# Shaping a nanobody interface against HPr

The target is the phosphocarrier protein HPr from Bacillota.

Target sequence: MVSQKVRVKNPSGLHLRPAGVLCSTALQFKCRVRFTFREATVNAKSVLSVLGACVKEGDEITFECEGEDEDQALATMVKAVEEGLGEEQKN

Starting nanobody, numbered sequentially along the chain: QLQLVESGGGLVQAGGSMRLSCAASGFTFSGYAGWHRQAPGKQRELVAKIFVSTTTYDDSVKGRFTISRDNTKNTVYLQMNSLKVEDTAVYYCAAHGLVGLTVRPYWGQGTQVTVSS

Here is the predicted structure of the unmutated complex.
Amino acid sequence: MVSQKVRVKNPSGLHLRPAGVLCSTALQFKCRVRFTFREATVNAKSVLSVLGACVKEGDEITFECEGEDEDQALATMVKAVEEGLGEEQKN
Amino acid sequence: QLQLVESGGGLVQAGGSMRLSCAASGFTFSGYAGWHRQAPGKQRELVAKIFVSTTTYDDSVKGRFTISRDNTKNTVYLQMNSLKVEDTAVYYCAAHGLVGLTVRPYWGQGTQVTVSS
Repeated sequence: MVSQKVRVKNPSGLHLRPAGVLCSTALQFKCRVRFTFREATVNAKSVLSVLGACVKEGDEITFECEGEDEDQALATMVKAVEEGLGEEQKN
Repeated sequence: QLQLVESGGGLVQAGGSMRLSCAASGFTFSGYAGWHRQAPGKQRELVAKIFVSTTTYDDSVKGRFTISRDNTKNTVYLQMNSLKVEDTAVYYCAAHGLVGLTVRPYWGQGTQVTVSS
């Protein structure tokens, strides 16, 4: 298992559209893709689970990837969040 | 109702160029989009894919093909340069769309690309 922390910079947090992009990105990998936030573990391959976490602008989440392609998955998930999950970023 | 529509295929001479387009109808792209191809008697193979800004290419097309996306038009493109006879195939668009709270895969019907020598 590999993990990395990343800050969400989306102005409205992980709302429906960026949650969909996050889920789409996670679905490309065979490994388990989850993140932790406020002591909760969230399935990144489920839009409903991502929305239920209520991650807001400026919150940090910790991705956890476990499986055959875990290294590629972690790098890609972190990059996707840093790039704004399909939304423009100020910072 | 929900569909991907490819366009831009046809006949082209070896060494030539062609641009394929794929437009989503009834949904918005969600992260993943890509192009696959299937030559007669062969299995469908990935040609190029794009996640947000990350692109990946099959080695046989690297340097010759470029995938891009225009999110304002819900369209993904494949620019094909320096075409070879072995690029002859049916080209399929694939993408993820968000429908309700579910990310789903969609495929186009395919467009024929024929490269003549």

All structures and effects on binding described here are computed predictions that only experiments could confirm.

## The CDR1 and CDR3 loops against the target helices

The first design changes the binder's Y to G at position 32, in CDR1, and is inferior by the score to the start, which remains the running best. Y32 rests against target Q28 and hydrogen bonds through its backbone to target S24. With glycine, the complex cannot be modelled reliably. Losing the ring and loosening the backbone may both contribute.

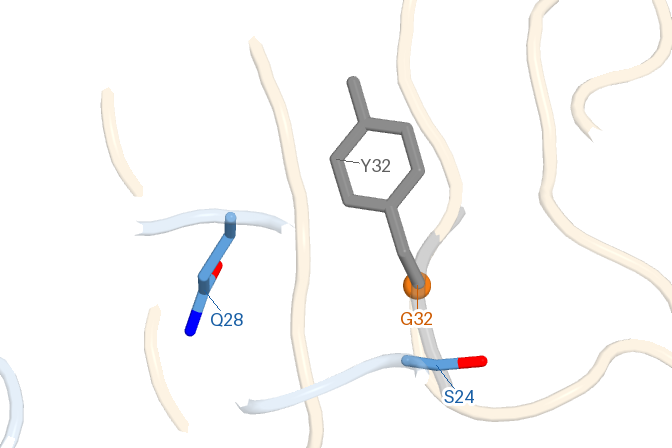
Y to G at position 32 is shown near target S24 and Q28, with the old side chain gray, the new one orange and target residues blue. Each close-up shows one of several predicted models, with close polar atoms joined by dashes; the text follows the consensus of the predictions, so the two can differ.

Two mutations come next: S to L at position 30 in CDR1 and L to Y at position 101 in CDR3. This design is superior by the score, and both are carried forward. S30 hydrogen bonds with target G20, V21 and S24, whereas L30 packs against that same stretch of helix. L101 only grazes target L16, V47, L48 and L51, while the larger Y101 settles against them. Better burial of nonpolar surface is a plausible cause, though neither mutation can be credited alone.

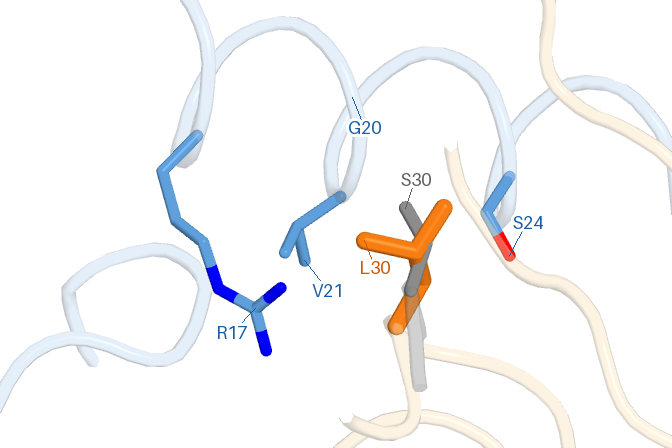
S to L at position 30 is shown with target R17, G20, V21 and S24.

Changing L to W at position 98 in CDR3 gives a design inferior to the running best. L98 lies against target L16, and the tryptophan variant has no dependable placement on the target. The double ring may be too bulky here.

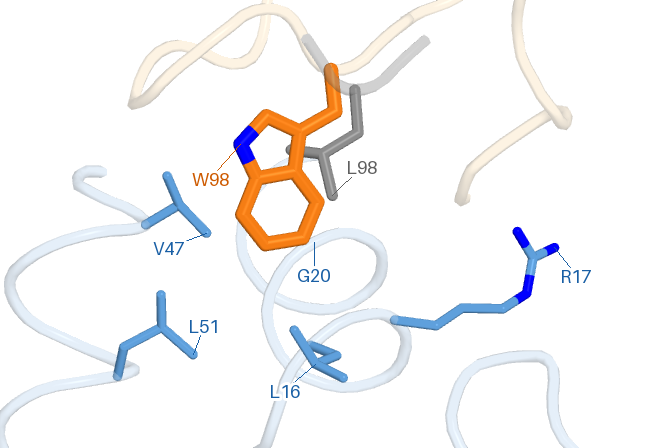
L to W at position 98 appears beside target L16, R17, G20, V47 and L51.

Pairing L to F at position 98 with Y to I at position 101 leaves the score about level, so neither is kept. F98 retains target L16 and adds G20 and V47, while I101 keeps only target L48 from the tyrosine's patch. A gain at one position may offset a loss at the other.

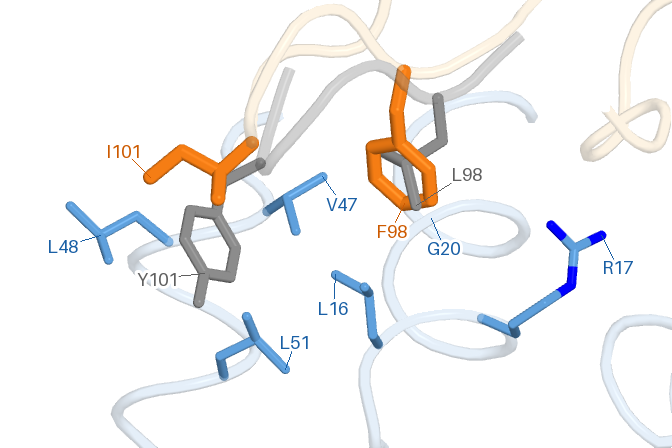
L to F at position 98 and Y to I at position 101 appear with target L16, G20, V47 and L48.

## CDR2 and the surface around target Q28 and E83

With S to K at position 53 in CDR2, the design roughly ties the running best, and serine stays. S53 hydrogen bonds to target K79 and E83. Lysine might be expected to form a salt bridge with E83, but it only brushes that residue. The unchanged score suggests that the serine's hydrogen bonds are dispensable.

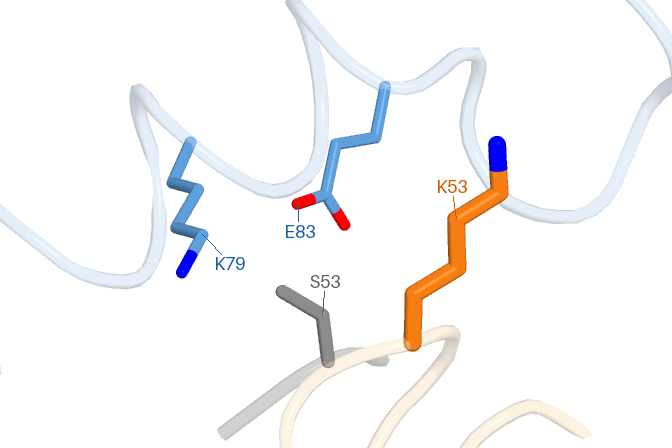
S to K at position 53 is drawn with target K79 and E83.

The next design combines S to E at position 53 with L to H at position 98 and is far inferior by the score. No trustworthy model of the complex emerges. Glutamate could be repelled by target E83, and histidine is a more polar partner for target L16 than leucine, but the two effects cannot be separated.

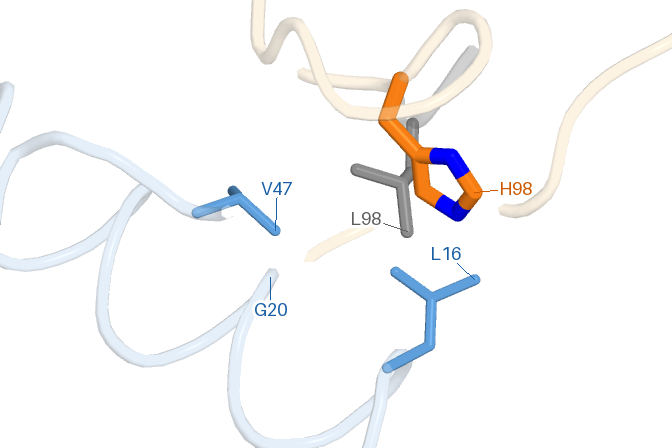
L to H at position 98 is drawn with target L16, G20 and V47.

A mutation of S to T at position 53 makes little difference to the score and is not retained. Threonine keeps a hydroxyl group, and it both hydrogen bonds to and packs against target E83. The bond to target K79 disappears, again at no apparent cost.

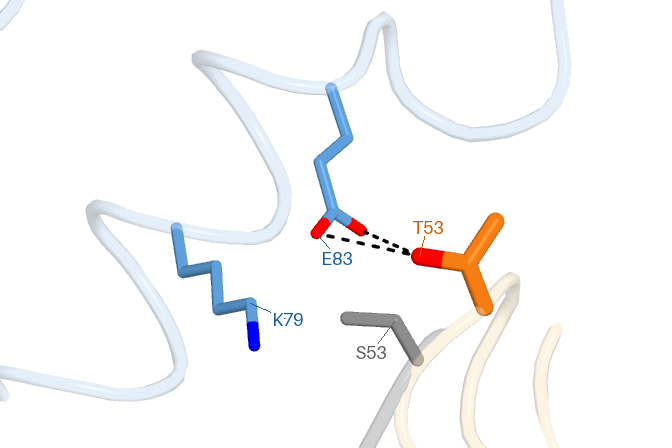
S to T at position 53 appears next to target K79 and E83.

Changing F to L at binder position 51, also in CDR2, proves superior by the score and sets a new running best. Both side chains lie against target Q28, F29 and T76, so the contacts alone do not explain the gain. A smaller, more flexible aliphatic group may fit this surface more comfortably than a rigid ring.

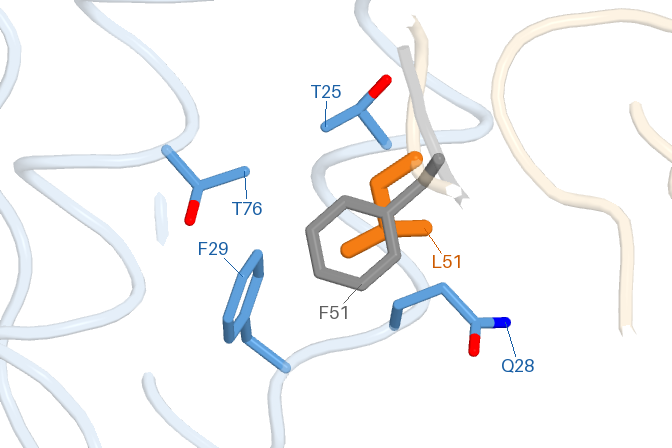
F to L at binder position 51 is shown with target T25, Q28, F29 and T76.

## Around the helix bearing target S24

The design with H to L at position 96 in CDR3 is far inferior to the running best. H96 both packs against target S24 and hydrogen bonds to it, and leucine preserves only the packing. The backbones of binder G31 and Y32 also lose their bonds to S24, although binder L30 gains one. Histidine thus seems to support a polar network shared with CDR1.

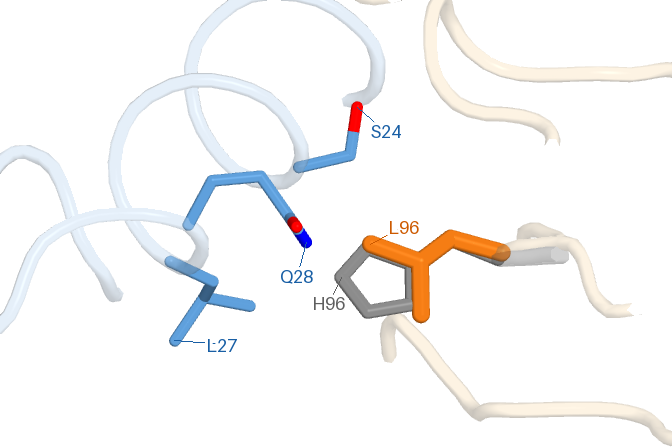
H to L at position 96 is shown with target S24, L27 and Q28.

Together, L to V at position 30 and L to I at position 51 score about the same as the running best, which keeps both leucines. V30 still covers target G20, V21 and S24. I51 holds target Q28 but trades target F29 and T76 for T25. Both sites appear to accept a similar aliphatic side chain, at least in combination.

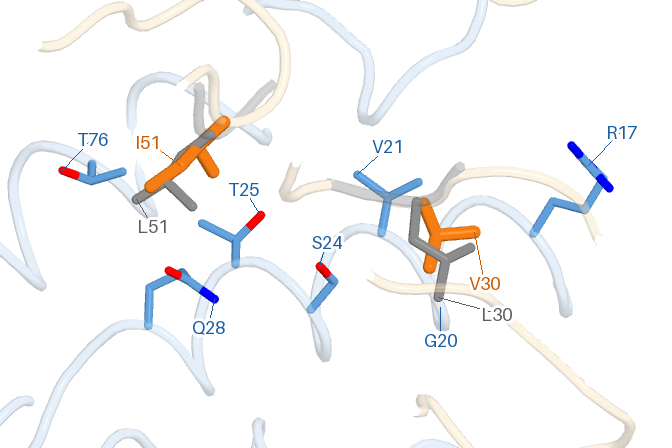
L to V at position 30 and L to I at position 51 appear with target G20, V21, S24, T25 and Q28.

Another design joins L to I at position 51 with V to A at position 52. The score is essentially unchanged, and neither mutation is adopted. I51 shifts toward target T25 as before. V52 only skims target V21, T25, A80 and E83, while A52 sits against A80, so the valine's extra bulk may contribute little.

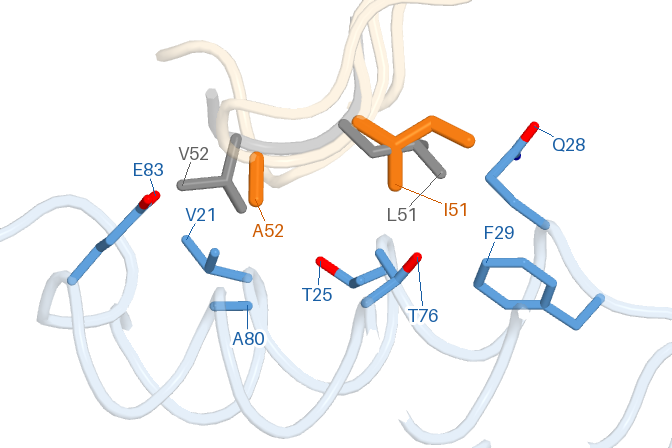
L to I at position 51 and V to A at position 52 appear with target T25, Q28, F29, T76 and A80.

Mutating H to M at position 96 yields an inferior design by the score. Like leucine, methionine touches target S24 without hydrogen bonding to it, and the bonds from binder G31 and Y32 again disappear. Its flexibility may explain the milder penalty, but both replacements suggest that this serine needs a polar partner.

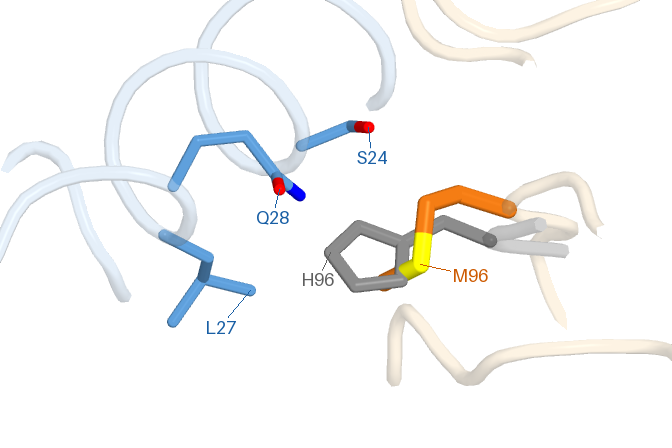
H to M at position 96 is drawn with target S24, L27 and Q28.

When L to T at position 30 accompanies H to L at position 96, the result is far inferior to the running best. The binder cannot be placed with confidence, so its new contacts are unknown. Leucine at 96 is already very costly alone, which leaves the effect of threonine unresolved.

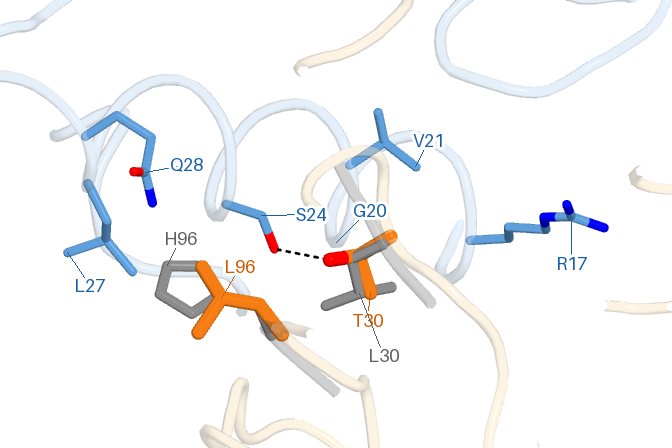
L to T at position 30 and H to L at position 96 appear with target G20, V21, S24 and L27.

A change of V to N at position 103 in CDR3 is far inferior by the score. V103 nestles against target C23, S24 and L27, while the asparagine variant gives no reliable bound structure. An amide on this largely nonpolar surface would probably shed water without finding enough hydrogen bonds in return.

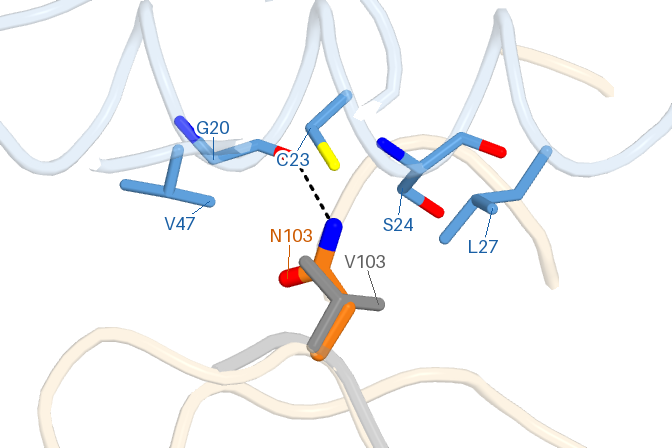
V to N at position 103 is shown with target G20, C23, S24, L27 and V47.

## Target R17 and the neighboring nonpolar surface

The design carrying F to R at binder position 29 in CDR1 is inferior to the running best. The backbone of binder F29 hydrogen bonds to target R17, whereas R29 makes no lasting contact with the target. Binder G31 and Y32 also lose their backbone bonds to target S24.

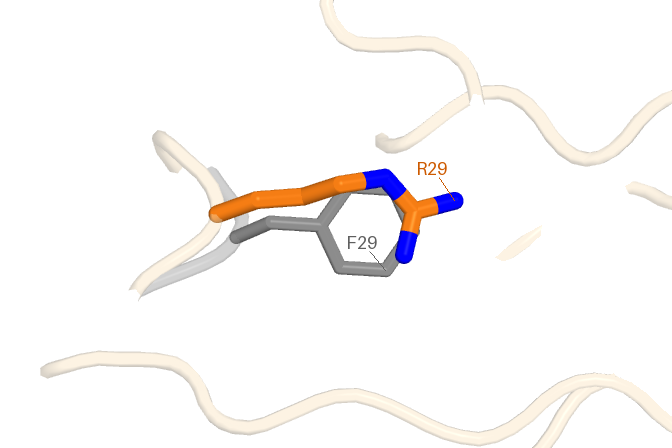
F to R at binder position 29 is shown with no target residue near enough to draw.

The opposite charge, F to E at position 29, is also inferior by the score. E29 scarcely reaches target R17, and the same bonds to target S24 are lost. Since both charges fare poorly, repulsion from R17 cannot be the whole explanation. More likely, the phenylalanine helps hold CDR1 in a shape that presents its backbone to the target.

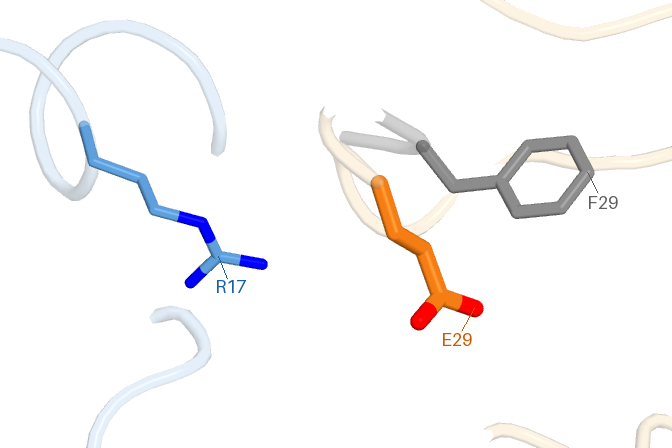
F to E at binder position 29 is shown beside target R17.

With Y to N at position 101, the design is inferior to the running best. Tyrosine spreads across target L16, V47, L48 and L51, but the short, polar asparagine makes only glancing contact with them. This single mutation supports the inference that the patch favors a larger, more hydrophobic partner.

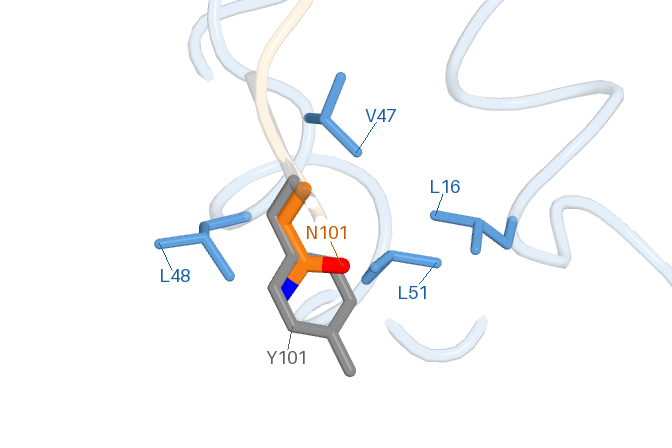
Y to N at position 101 appears with target L16, V47, L48 and L51.

By the score, L to Y at position 30 is inferior, so leucine stays. Y30 keeps target G20 but leans on R17 in place of V21, and it exchanges packing on S24 for a backbone hydrogen bond. Binder T28 loses its contact with target R17, and binder G31 its bond to target S24. The ring seems too large for the space that leucine or valine occupies.

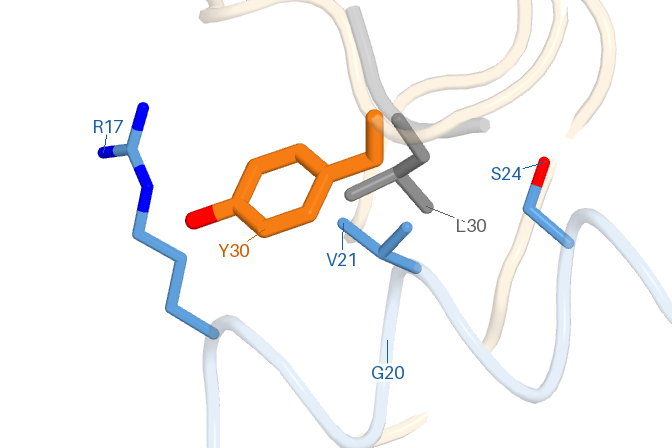
L to Y at position 30 is drawn with target R17, G20, V21 and S24.

Changing V to I at position 103 gives a design that is superior by the score and becomes the running best. I103 keeps target C23 and L27, gives up S24, and reaches G20 and V47. Elsewhere, binder T54 comes to rest on target T76. The extra carbon probably fills more of the nonpolar space between the target's helices.

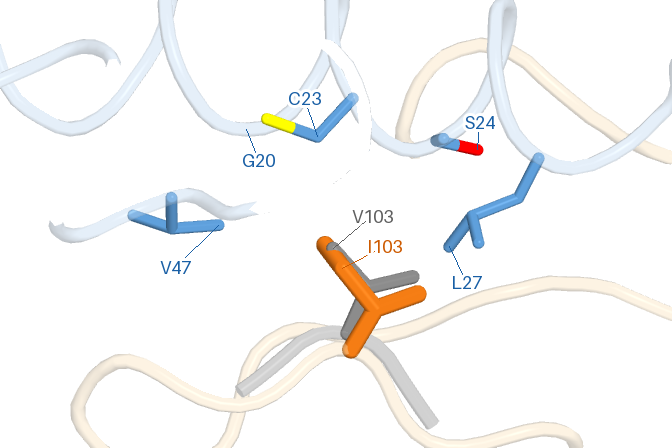
V to I at position 103 is shown with target G20, C23, S24, L27 and V47.

## The interface as a whole

The best design overall carries S to L at position 30, F to L at position 51, L to Y at position 101 and V to I at position 103. It is far superior to the start by the score, and its interface is predicted with confidence.

Final sequence: QLQLVESGGGLVQAGGSMRLSCAASGFTFLGYAGWHRQAPGKQRELVAKILVSTTTYDDSVKGRFTISRDNTKNTVYLQMNSLKVEDTAVYYCAAHGLVGYTIRPYWGQGTQVTVSS

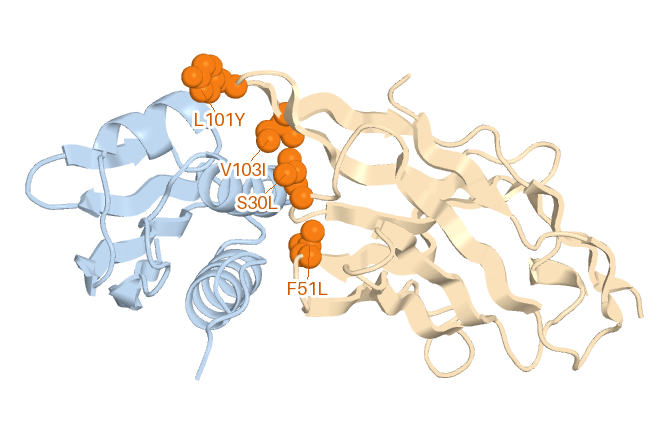
The final complex is shown with the target pale blue, the binder pale orange and the side chains that differ from the start as orange spheres.

The predictions favor a binder that satisfies target S24 with hydrogen bonds and surrounds it with closely fitted nonpolar packing. Binder H96 and the backbones of G31 and Y32 supply those bonds, and the aromatic side chains at 29 and 32 appear to support the arrangement.

For packing, the favored binder residues are a modest aliphatic side chain at 30 against target G20 and V21, leucine over phenylalanine at 51 against target Q28, and isoleucine at 103 against target C23, L27 and V47. Leucine at 98 and tyrosine at 101 together cover the patch formed by target L16, V47, L48 and L51. Binder positions 52 and 53 seem more permissive, although glutamate at 53 remains suspect.

The predictions disfavor nonpolar replacements for H96, asparagine at 101 or 103, a charge at 29 and glycine at 32. They also disfavor tyrosine at 30 and tryptophan at 98, which suggests that added bulk helps only where the target has room for it.